# Designing a minibinder against Clostridium ComF operon protein A

A tryptophan projecting from a helix, with a tyrosine and a glutamate one turn away, was the landmark of this binding site. The target was ComF operon protein A, a DNA transporter ATPase from Clostridium, though the sequence may cover only one domain. All structures and binding outcomes described here were predicted computationally, and none was measured.

Target sequence: MVYYAKLNLSKEKDEISKEIFKAYINGENNIDIVSVFYNSSDIFLKTIVTYANENKKILYITNEDERNTDILYYINKFSNLRQYVYSSTTNYRSEGGYLYICSHENALNLQEKFDLVIYNDIRSFPKFNKEQIKNILLKMRNIGGLAIAYCVENVLSEDNTIMFPIKNANIPIIEPRIITTRINLSLDIPLVVYEYLNWSIISNRKVIIFVPDAQKAMSVFAYLSNFKKKLSENIVLFIKSRSDDNIKVNFMNKDKGILVTNDFEENYLEFHSIDVIVYFADNVKFDYKQLFFLSSKVGRFENIQRGEAIFLANAQTVQMDKAKSMASKFNEKAWERGLLNI

Starting binder: GRFRFSLTISADGDDFDFDFDFDFDDDDDDDNSSWERFKALYRLQRFFFIIPFFKYLFKRHPDRLRASGGTLRIVFDPNGDFFSDFFDFFNR

A model of the two together, with the target as the first chain:
């Protein structure tokens, strides 16, 4: 028998956990949990344990780092469920296995169907659109099974929606700012943004500059490094799959600095008191979910003071407007429910 | 009602005085003003976060105030992005 310790959930999480379990009891097939990025996975623990005790198969789809998967933290700390498989490469069938965990990409390669399928799109850089997510969930669900989309928007059904519009604190999420310029951002930086970076260093603050690809990241780093000595001494470059991971660890531990990177994933590092600038935010690489994800890194680990999130671009785009609107709509929903303090 | 705010920057010897006004428009009550009031307060809170940067910026580039005759008033759109509005103004 799988046992679990009673979680001390906040009132909001407890209600959500009960609604998920009620959907199981009622034989419902589809749930959308529409959530801000980075909300926790503890809301699923009771239902996962219940399915395991009934010898039912569970698929949990996530791109969280294997070393730091939120649902596994809660399972290992608050239950004795240990019959789970984390697979990234092949279909695996284990006798008596209850819980399968795979990446968004690897879910497409699975050969079997599941009684409970959970797609977590809120704790890692989003890569699939809602049609792709819907198709994965419906492909992997057994007849009579339950599919749950844990996403920033409706995916399965607007008629069966649970709203989760706030993180652990009662403060609003950051609404990103859009700055457009006619300056060729591959070659130079607007004066006000340059001065903001200088100000950030003087003020002992950290800034992460997200750039859509490695070549652009290297170009931005190069011209920023040719400015003032104080600025250049505090800038570091991290190129995904090429740079030493210690660069990000060291940046995390400093009280000030500027990180230029094309790596959007930070599942296991905690970046406190940061500002975010998305450079070339009009680039076709970035859709509205990805922009919203990057801005959501601001204030992720804060209970009081917020930083800034800036989309820096040569042109205004529908994607940037939609990302900003999504953040505002979550704050409005949280306000309507009395979840925010000012 | 709607909240409006502006920043007035004035020369004071070799330094600058920063003054901001917070106006409430009582003439435009609406039934859903609770959300509008929250948005105004949220923006005001974020505005206070950035004020030290504005002070730093004008000390670094005092010609912007001199070009405006020694006193400069910036009125922020209550529904807009004050950082972007400031950026547009500063780069004119």
């Amino acid at each position: 028998m799988v046992y679990y310790a009673k979680l001390n959930l906040s009132k909001e999480k407890d209600e959500i956990s009960k609604e998920i379990f009620k959907a199981y009891i009622n034989g419902e097939n589809n749930i959308d949990i529409v959530s801000v990025f980075y909300n926790s996975s503890d809301i699923f623990l009771k239902t996962i344990v219940t399915y395991a005790n009934e010898n039912k198969k569970i698929l949990y789809i996530t791109n969280e780092d294997e070393r730091n998967t939120d649902i596994l933290y809660y399972i290992n700390k608050f239950s004795n469920l240990r019959q789970y498989v984390y697979s990234s490469t092949t279909n695996y069938r284990s006798e008596g296995g209850y819980l399968y965990i795979c990446s968004h990409e690897n879910a497409l390669n699975l050969q079997e169907k599941f009684d409970l399928v959970i797609y977590n799109d809120i704790r890692s850089f989003p890569k699939f659109n809602k049609e792709q997510i819907k198709n994965i969930l419906l492909k992997m669900r057994n007849i009579g099974g339950l599919a749950i989309a844990y996403c920033v928007e409706n995916v399965l059904s607007e008629d069966n929606t649970i709203m989760f519009p706030i993180k652990n604190a009662n403060i609003p999420i950051i609404e990103p700012r859009i700055i457009t310029t006619r300056i060729n951002l591959s070659l130079d930086i607007p004066l006000v943004v340059y001065e903001y970076l200088n100000w950030s260093i003087i003020s002992n603050r950290k800034v992460i500059i997200f750039v859509p690809d490695a070549q652009k990241a290297m170009s931005v780093f190069a011209y920023l490094s040719n400015f003032k000595k104080k600025l250049s001494e505090n800038i570091v470059l991290f190129i995904k799959s090429r740079s030493d991971d210690n660069i990000k660890v060291n940046f995390m531990n400093k009280d000030k600095g500027i990180l230029v990177t094309n790596d959007f994933e930070e599942n296991y590092l905690e970046f406190h008191s940061i500002d975010v600038i998305v450079y070339f935010a009009d680039n076709v690489k970035f859709d509205y979910k990805q922009l919203f994800f990057l801005s959501s890194k601001v204030g992720r680990f804060e209970n009081i003071q917020r930083g800034e999130a800036i989309f820096l671009a040569n042109a205004q785009t529908v994607q940037m407007d939609k990302a900003k609107s999504m953040a505002s709509k979550f704050n409005e929903k949280a306000w309507e429910r009395g979840l925010l303090n000012i | 009602g709607r909240f409006r705010f502006s920043l007035t920057i004035s020369a004071d010897g070799d330094d600058f005085d920063f003054d901001f006004d917070f106006d409430f428009d009582d003439d435009d009550d609406d039934d859903n003003s609770s959300w509008e009031r929250f948005k105004a307060l949220y923006r005001l809170q974020r505005f206070f976060f950035i004020i030290p940067f504005f002070k730093y910026l004008f000390k670094r580039h005092p010609d912007r105030l001199r070009a405006s005759g020694g006193t400069l008033r910036i009125v922020f759109d209550p529904n807009g992005d004050f950082f972007s509005d400031f950026f547009d103004f500063f780069n004119r």

The binder had 92 residues, so every higher number below, including that tryptophan, Trp199, belongs to the target, and all the others belong to the binder. Each trial mutated the current lead, initially the starting binder, and mutations were carried forward only where stated.

1. Pro52 was mutated to Glu and Ser84 to His. The proline had grazed Trp199, and the serine had hydrogen-bonded to the backbone of Ile178. The resulting binder was a predicted hit comparable to the current lead. Glu52 likewise grazed Trp199, while His84 only brushed Ile178 and Thr180, suggesting that the serine's bond was dispensable.

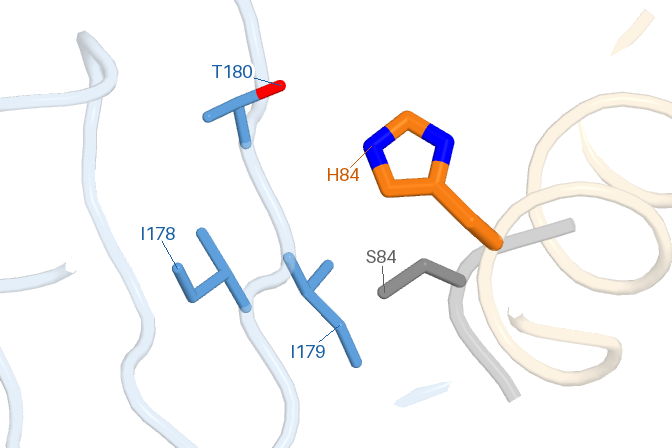
Ser84 to His beside Ile178, Ile179 and Thr180, with the old side chain gray, the new one orange and target residues blue. These views use one predicted model apiece and draw its polar contacts as dashes; only those that persist from model to model count as bonds in the text.

2. Phe53 was changed to Tyr and Phe90 to Lys. Phe53, on the binder's first helix, had nestled among Val192, Glu195, Tyr196 and Trp199; Phe90, on its third, had rested on Val192. The binder was now predicted to bind less readily. Tyr53 traded packing on Val192 for a hydrogen bond to its backbone, and Lys90 made no lasting contact. Losing nonpolar cover over that valine was a plausible cause.

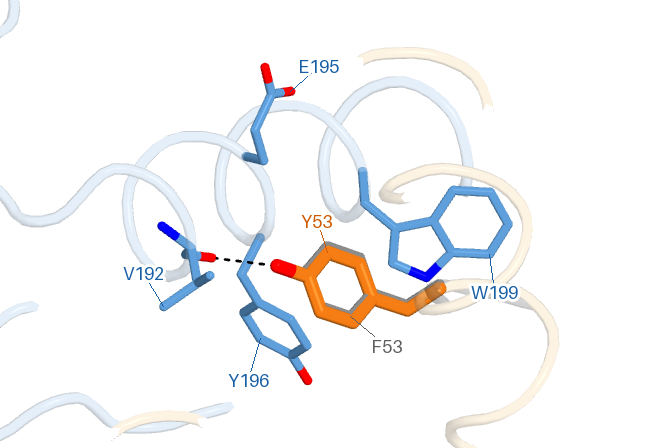
Phe53 to Tyr among the target's Val192, Glu195, Tyr196 and Trp199.

3. Ser84, bonded to the Ile178 backbone, went to Gln, and Asn91, which had skimmed Leu191 and Val192, went to Glu. Once both were in the sequence, predicted affinity was higher, and this design became the current lead. Gln84 lay against Ile179 and hydrogen-bonded to Thr180 through its backbone and side chain, while Glu91 reached Ile183. The longer side chains probably engaged this strand and loop better, though neither could be credited alone.

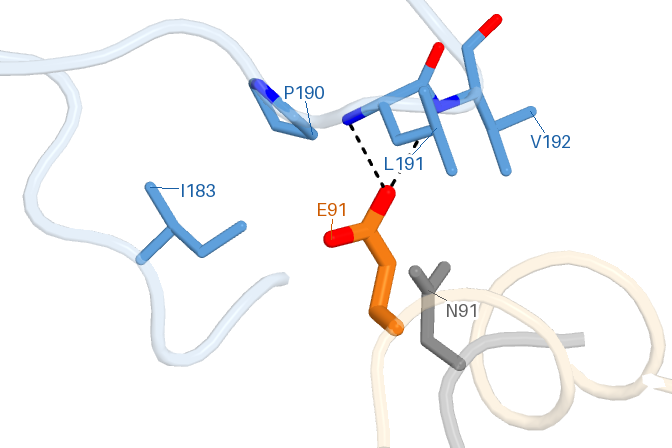
Asn91 to Glu near the target's Ile183, Pro190, Leu191 and Val192.

4. Leu41 to Ala and Glu91 to Asp shortened side chains that had touched Ile342 and Ile183, respectively. The prediction placed the pair level with the current lead. Ala41 scarcely reached Ile342, while Asp91 kept Ile183 and hydrogen-bonded to Thr181. The leucine's contact apparently mattered little, and either acid seemed to suit position 91.

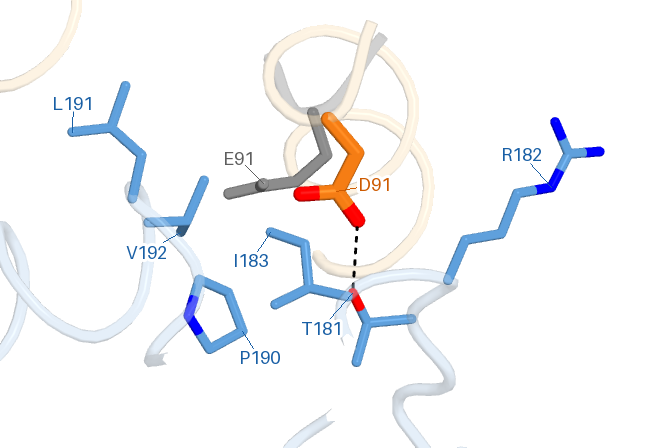
Glu91 to Asp near the target's Thr181, Arg182 and Ile183.

5. His61 was mutated to Asn and Phe82 to Trp. The histidine, in a loop, had touched Leu191 and hydrogen-bonded to Glu195; Phe82 had no consistent partner. The modelled effect was to leave binding as it was. Asn61 preserved the bond to Glu195 and Trp82 stayed off the target, which probably explained the tolerance.

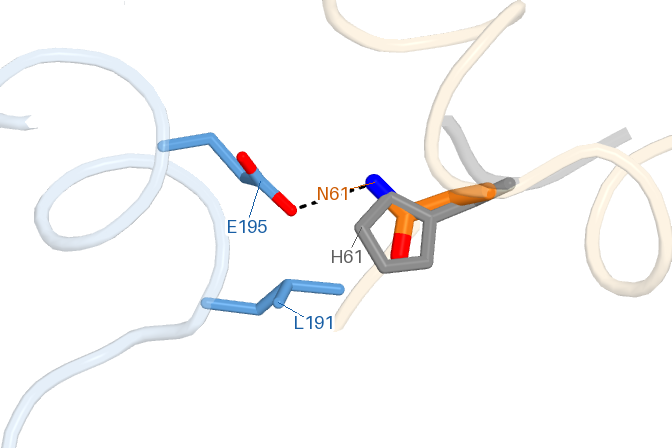
His61 to Asn beside the target's Leu191 and Glu195.

6. Tyr42 was changed to Phe and Gln84 to Glu. The tyrosine had lain against Pro172 and Glu175, hydrogen-bonding to the backbone of Ile173 and Glu175; the glutamine had engaged Ile179 and Thr180. This binder was a weaker predicted hit than the current lead. Phe42 kept the packing but, lacking a hydroxyl, lost the bonds. Glu84 turned to Ile178 and a salt bridge with Lys324. Either rearrangement could have been responsible.

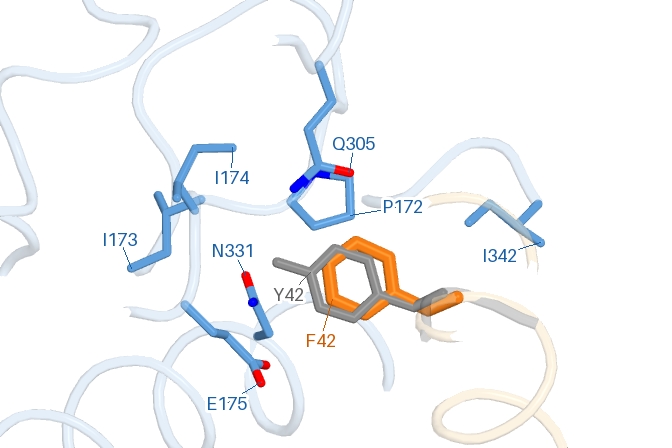
Tyr42 to Phe near the target's Pro172, Ile173, Glu175 and Gln305.

7. Phe38 went to Leu and Tyr42 to Met. Phe38 had sat among Pro172, Trp335, Leu340 and Ile342, next to the tyrosine's hold on the loop from Pro172 to Glu175. The binder was now expected to bind far less readily. Leu38 retained only Trp335 and Ile342, and Met42 only Pro172. Removing both rings probably left this largely nonpolar patch poorly filled.

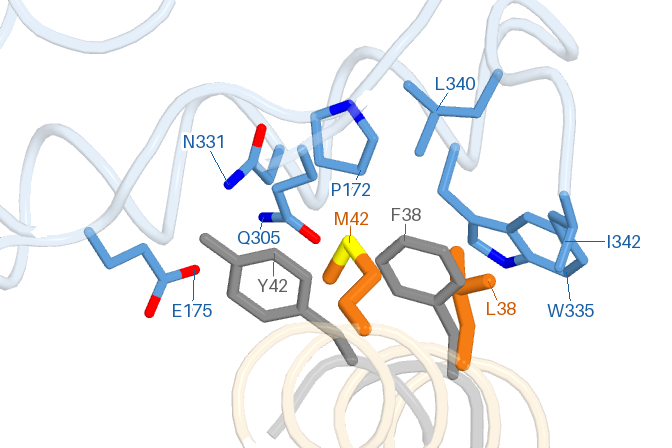
Tyr42 to Met and Phe38 to Leu near the target's Pro172, Trp335, Leu340 and Ile342.

8. Ile50, lightly touching Tyr196 and Glu308, was changed to Asn, and Glu91, against Ile183, to Lys. With these in the sequence, computed affinity was lower. Asn50 hydrogen-bonded to Glu308, Lys91 found no steady partner, and the binder shifted, separating Phe53 from Val192. Added polarity at 50 or the reversed charge at 91 may have unsettled the fit.

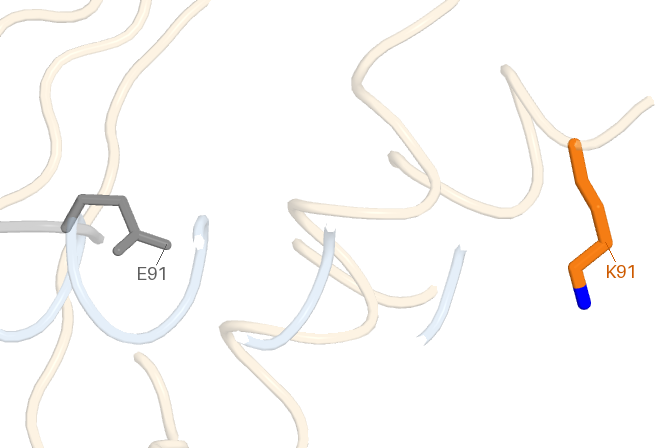
Glu91 to Lys, with the earlier binder superimposed on the new pose and no target residue near enough to draw.

9. Phe53 to Ile and Phe90 to Met replaced rings that had both covered Val192, with Phe53 also meeting Glu195, Tyr196 and Trp199. The calculation put this design below the current lead. Met90 still touched Val192, but Ile53 reached only Tyr196 and Trp199. As in trial 2, position 53 had lost its packing against the valine, hinting that phenylalanine fitted best there, although position 90 changed both times.

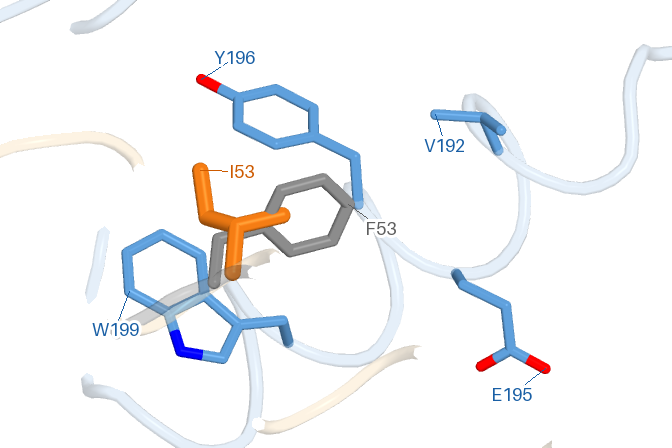
Phe53 to Ile among the target's Val192, Glu195, Tyr196 and Trp199.

10. Ile50 was mutated to Glu and Phe83 to Tyr. The isoleucine had brushed Tyr196 and Glu308, and the phenylalanine had leaned on Arg177 and Ile179. The predicted effect was to weaken binding greatly. The binder could not be placed reliably, so no new contacts could be read. Repulsion between Glu50 and Glu308 was one possible cause.

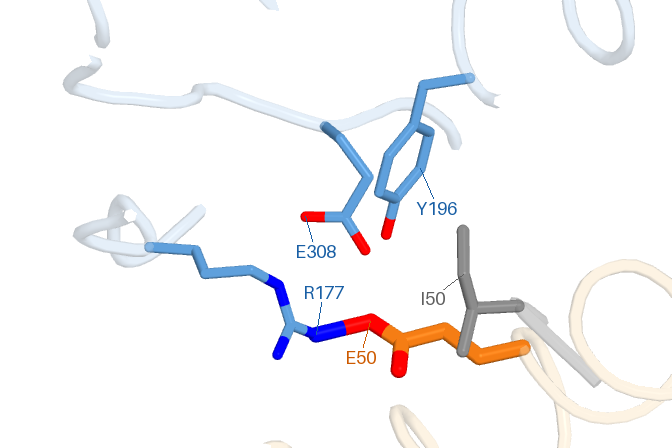
Ile50 to Glu with the target's Arg177, Tyr196 and Glu308.

11. Tyr42, bonded to the backbone of Ile173 and Glu175, went to Asp, and Phe49, lying across Arg306, Gly307 and Glu308, went to Lys. The result was modelled as a hit on a par with the current lead. Asp42 formed a salt bridge with Arg306, which Lys49 hardly touched. The new charge pair may have offset the lost contacts; in this combination, at least, the tyrosine was replaceable.

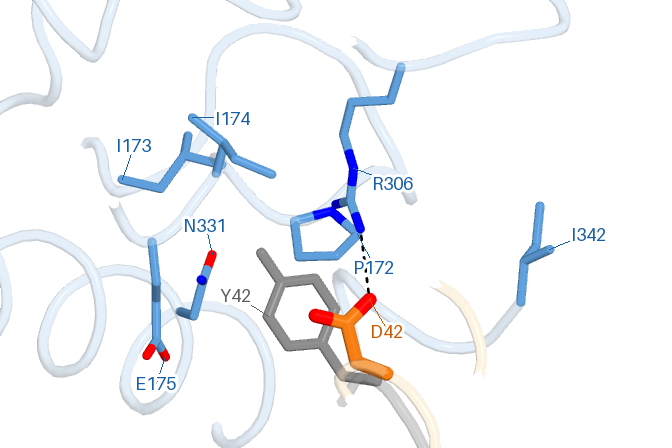
Tyr42 to Asp near the target's Pro172, Glu175 and Arg306.

12. Tyr42 was changed to Arg and Phe49 to Met, again replacing the rings that had met the Pro172 loop and the stretch from Arg306 to Glu308. This time the binder was predicted to bind less readily. Arg42 bonded to the Ile173 backbone and Gln305 and paired with Glu175, while Met49 touched Gln305. However, the binder moved, parting Trp35 from Asn331 and Phe38 from Pro172, which perhaps outweighed the local gains.

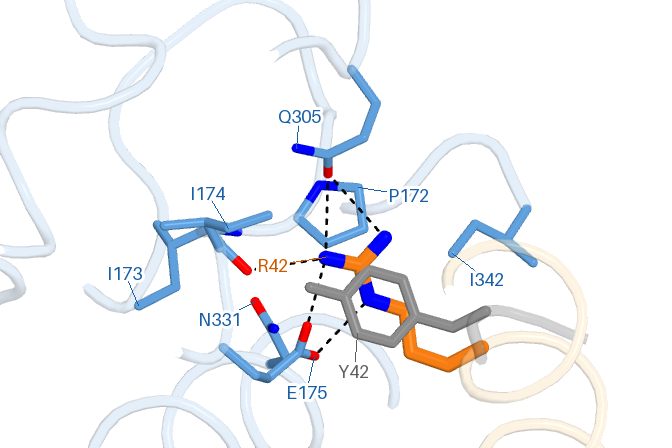
Tyr42 to Arg near the target's Pro172, Ile173, Glu175 and Gln305.

13. Tyr56 was mutated to Arg and Phe82 to Ile. Tyr56 had hydrogen-bonded to Glu195 and Asn198 and pressed against Trp199 and Ile202; Phe82 had made no regular contact. Once these were in place, expected affinity was about unchanged. Arg56 kept Asn198, Trp199 and Ile202, and Ile82 just grazed Arg177. Arginine's long side chain probably stood in for the ring.

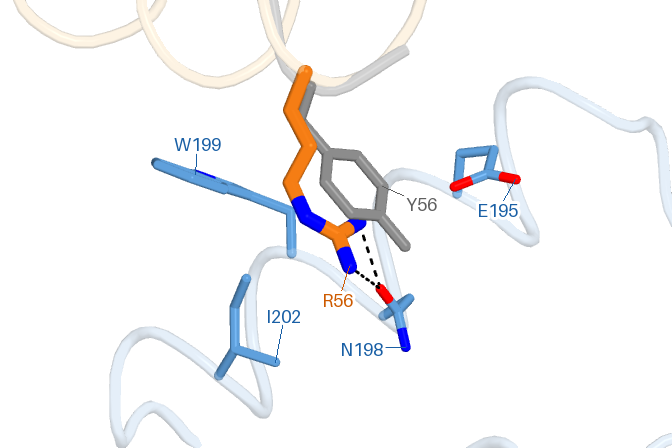
Tyr56 to Arg beside the target's Glu195, Asn198, Trp199 and Ile202.

14. Tyr56, spanning Glu195, Asn198, Trp199 and Ile202, went to Phe, and Phe87, touching Ile179, Thr181, Pro190, Val192 and Val193, went to Val. The prediction ranked this design above the current lead, which it replaced. Phe56 rested on Asn198, Trp199 and Ile202 without hydrogen bonds, and Val87 kept Ile179 and Val192. Meanwhile Pro52 settled against Trp199, Phe83 against Tyr196 and Phe90 against Leu191. Trimming bulk may have let the helices seat more closely, but neither mutation was tested alone.

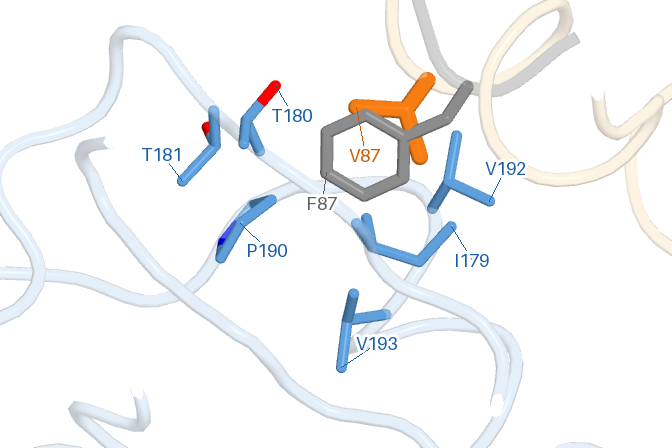
Phe87 to Val among the target's Ile179, Thr181, Pro190, Val192 and Val193.

15. Arg64 was changed to Val and Phe83 to Tyr. Arg64 had no stable target contact, whereas Phe83 had been surrounded by Arg177, Ile179, Val192, Tyr196 and Ile310. The computed effect was weaker binding. Val64 stayed clear of the target, and Tyr83 kept its neighbours except Val192. The likeliest reason was a hydroxyl left without a partner in a mostly nonpolar pocket.

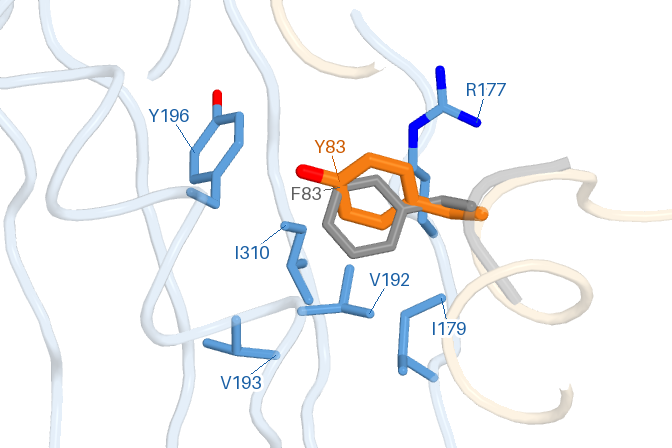
Phe83 to Tyr among the target's Arg177, Ile179, Val192, Tyr196 and Ile310.

16. Leu41, against Ile342, was mutated to Gln, and Ile50, by now resting on Tyr196 and Glu308, to Glu. This binder was a far weaker predicted hit than the current lead. Gln41 kept Ile342. Glu50 formed a salt bridge with Arg177 but lay close to Glu308, and the binder slid, drawing Phe53 and Leu57 off Val192. Crowding acids together probably cost more than the bridge repaid.

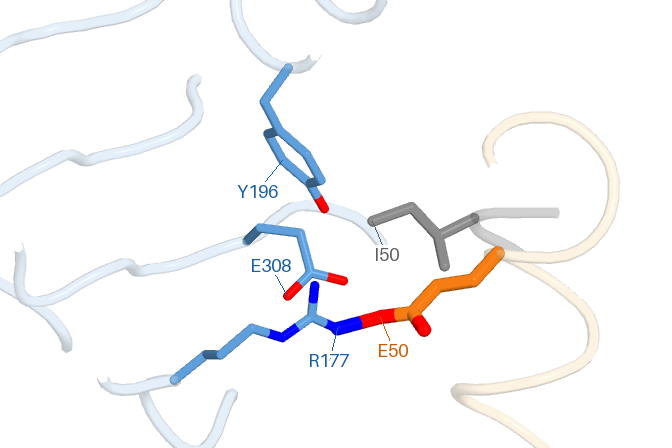
Ile50 to Glu near the target's Arg177, Tyr196 and Glu308.

17. Leu41 to Gln was paired with Arg43 to Glu. The leucine had touched Ile342, and the arginine had held no persistent contact. The binder was predicted to bind much as before. Gln41 only skimmed Ile342, and Glu43 sat near the like-charged Glu175, perhaps offset by a new salt bridge from Lys39 to that glutamate. Tolerance of Gln41 here pointed to Glu50 as the main problem in trial 16.

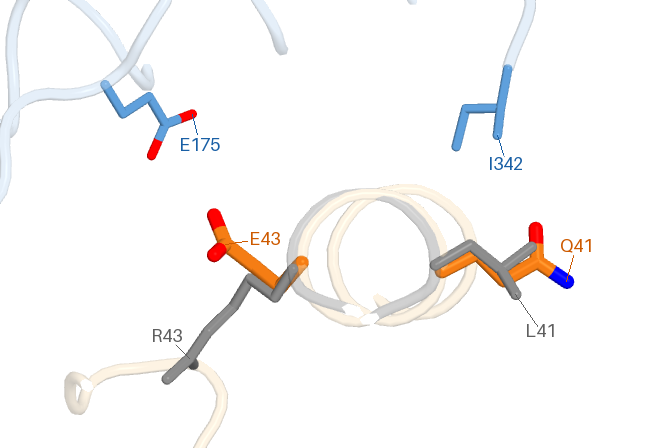
Arg43 to Glu and Leu41 to Gln with the target's Glu175 and Ile342.

The best design came from trial 14 and carried Tyr56 to Phe, Ser84 to Gln, Phe87 to Val and Asn91 to Glu. Its predicted binding was far better than the starting binder's, and its interface was modelled with confidence.

Final binder: GRFRFSLTISADGDDFDFDFDFDFDDDDDDDNSSWERFKALYRLQRFFFIIPFFKFLFKRHPDRLRASGGTLRIVFDPNGDFFQDFVDFFER

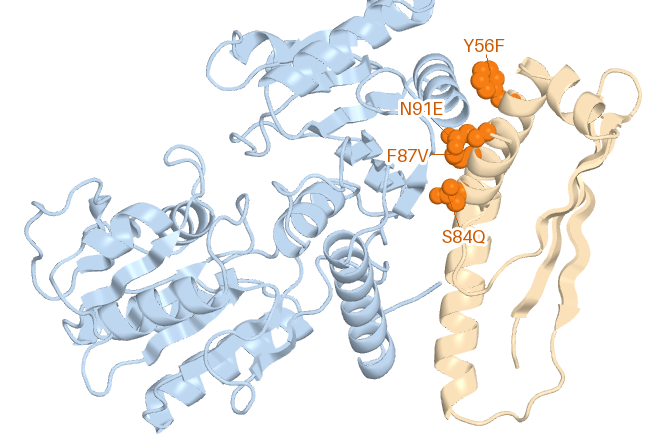
The final complex, with the target pale blue, the binder pale orange and side chains that differ from the start as orange spheres.

Overall, the predictions favored a nonpolar core facing the target's Val192, Tyr196 and Trp199 and the nearby Ile179. That meant phenylalanine at binder positions 53 and 83, isoleucine at 50 and a hydrophobic residue at 90, with Phe56 and the smaller Val87 preferred as a pair. At the patch around Pro172 and Trp335, they favored Phe38 with Tyr42, although Asp42 with Lys49 did about as well. Along the stretch from Ile179 to Ile183, they favored Gln84 together with an acid at 91.

Positions 41, 52, 61 and 82 tolerated the substitutions tried. Because mutations came in pairs, individual blame remained an inference, but the predictions argued against a polar residue, especially glutamate, at 50, a hydroxyl at 53 or 83, lysine at 90 or 91, and removing the rings at 38 and 42 together. New hydrogen bonds and salt bridges did not rescue predicted binding when the binder shifted off its nonpolar contacts.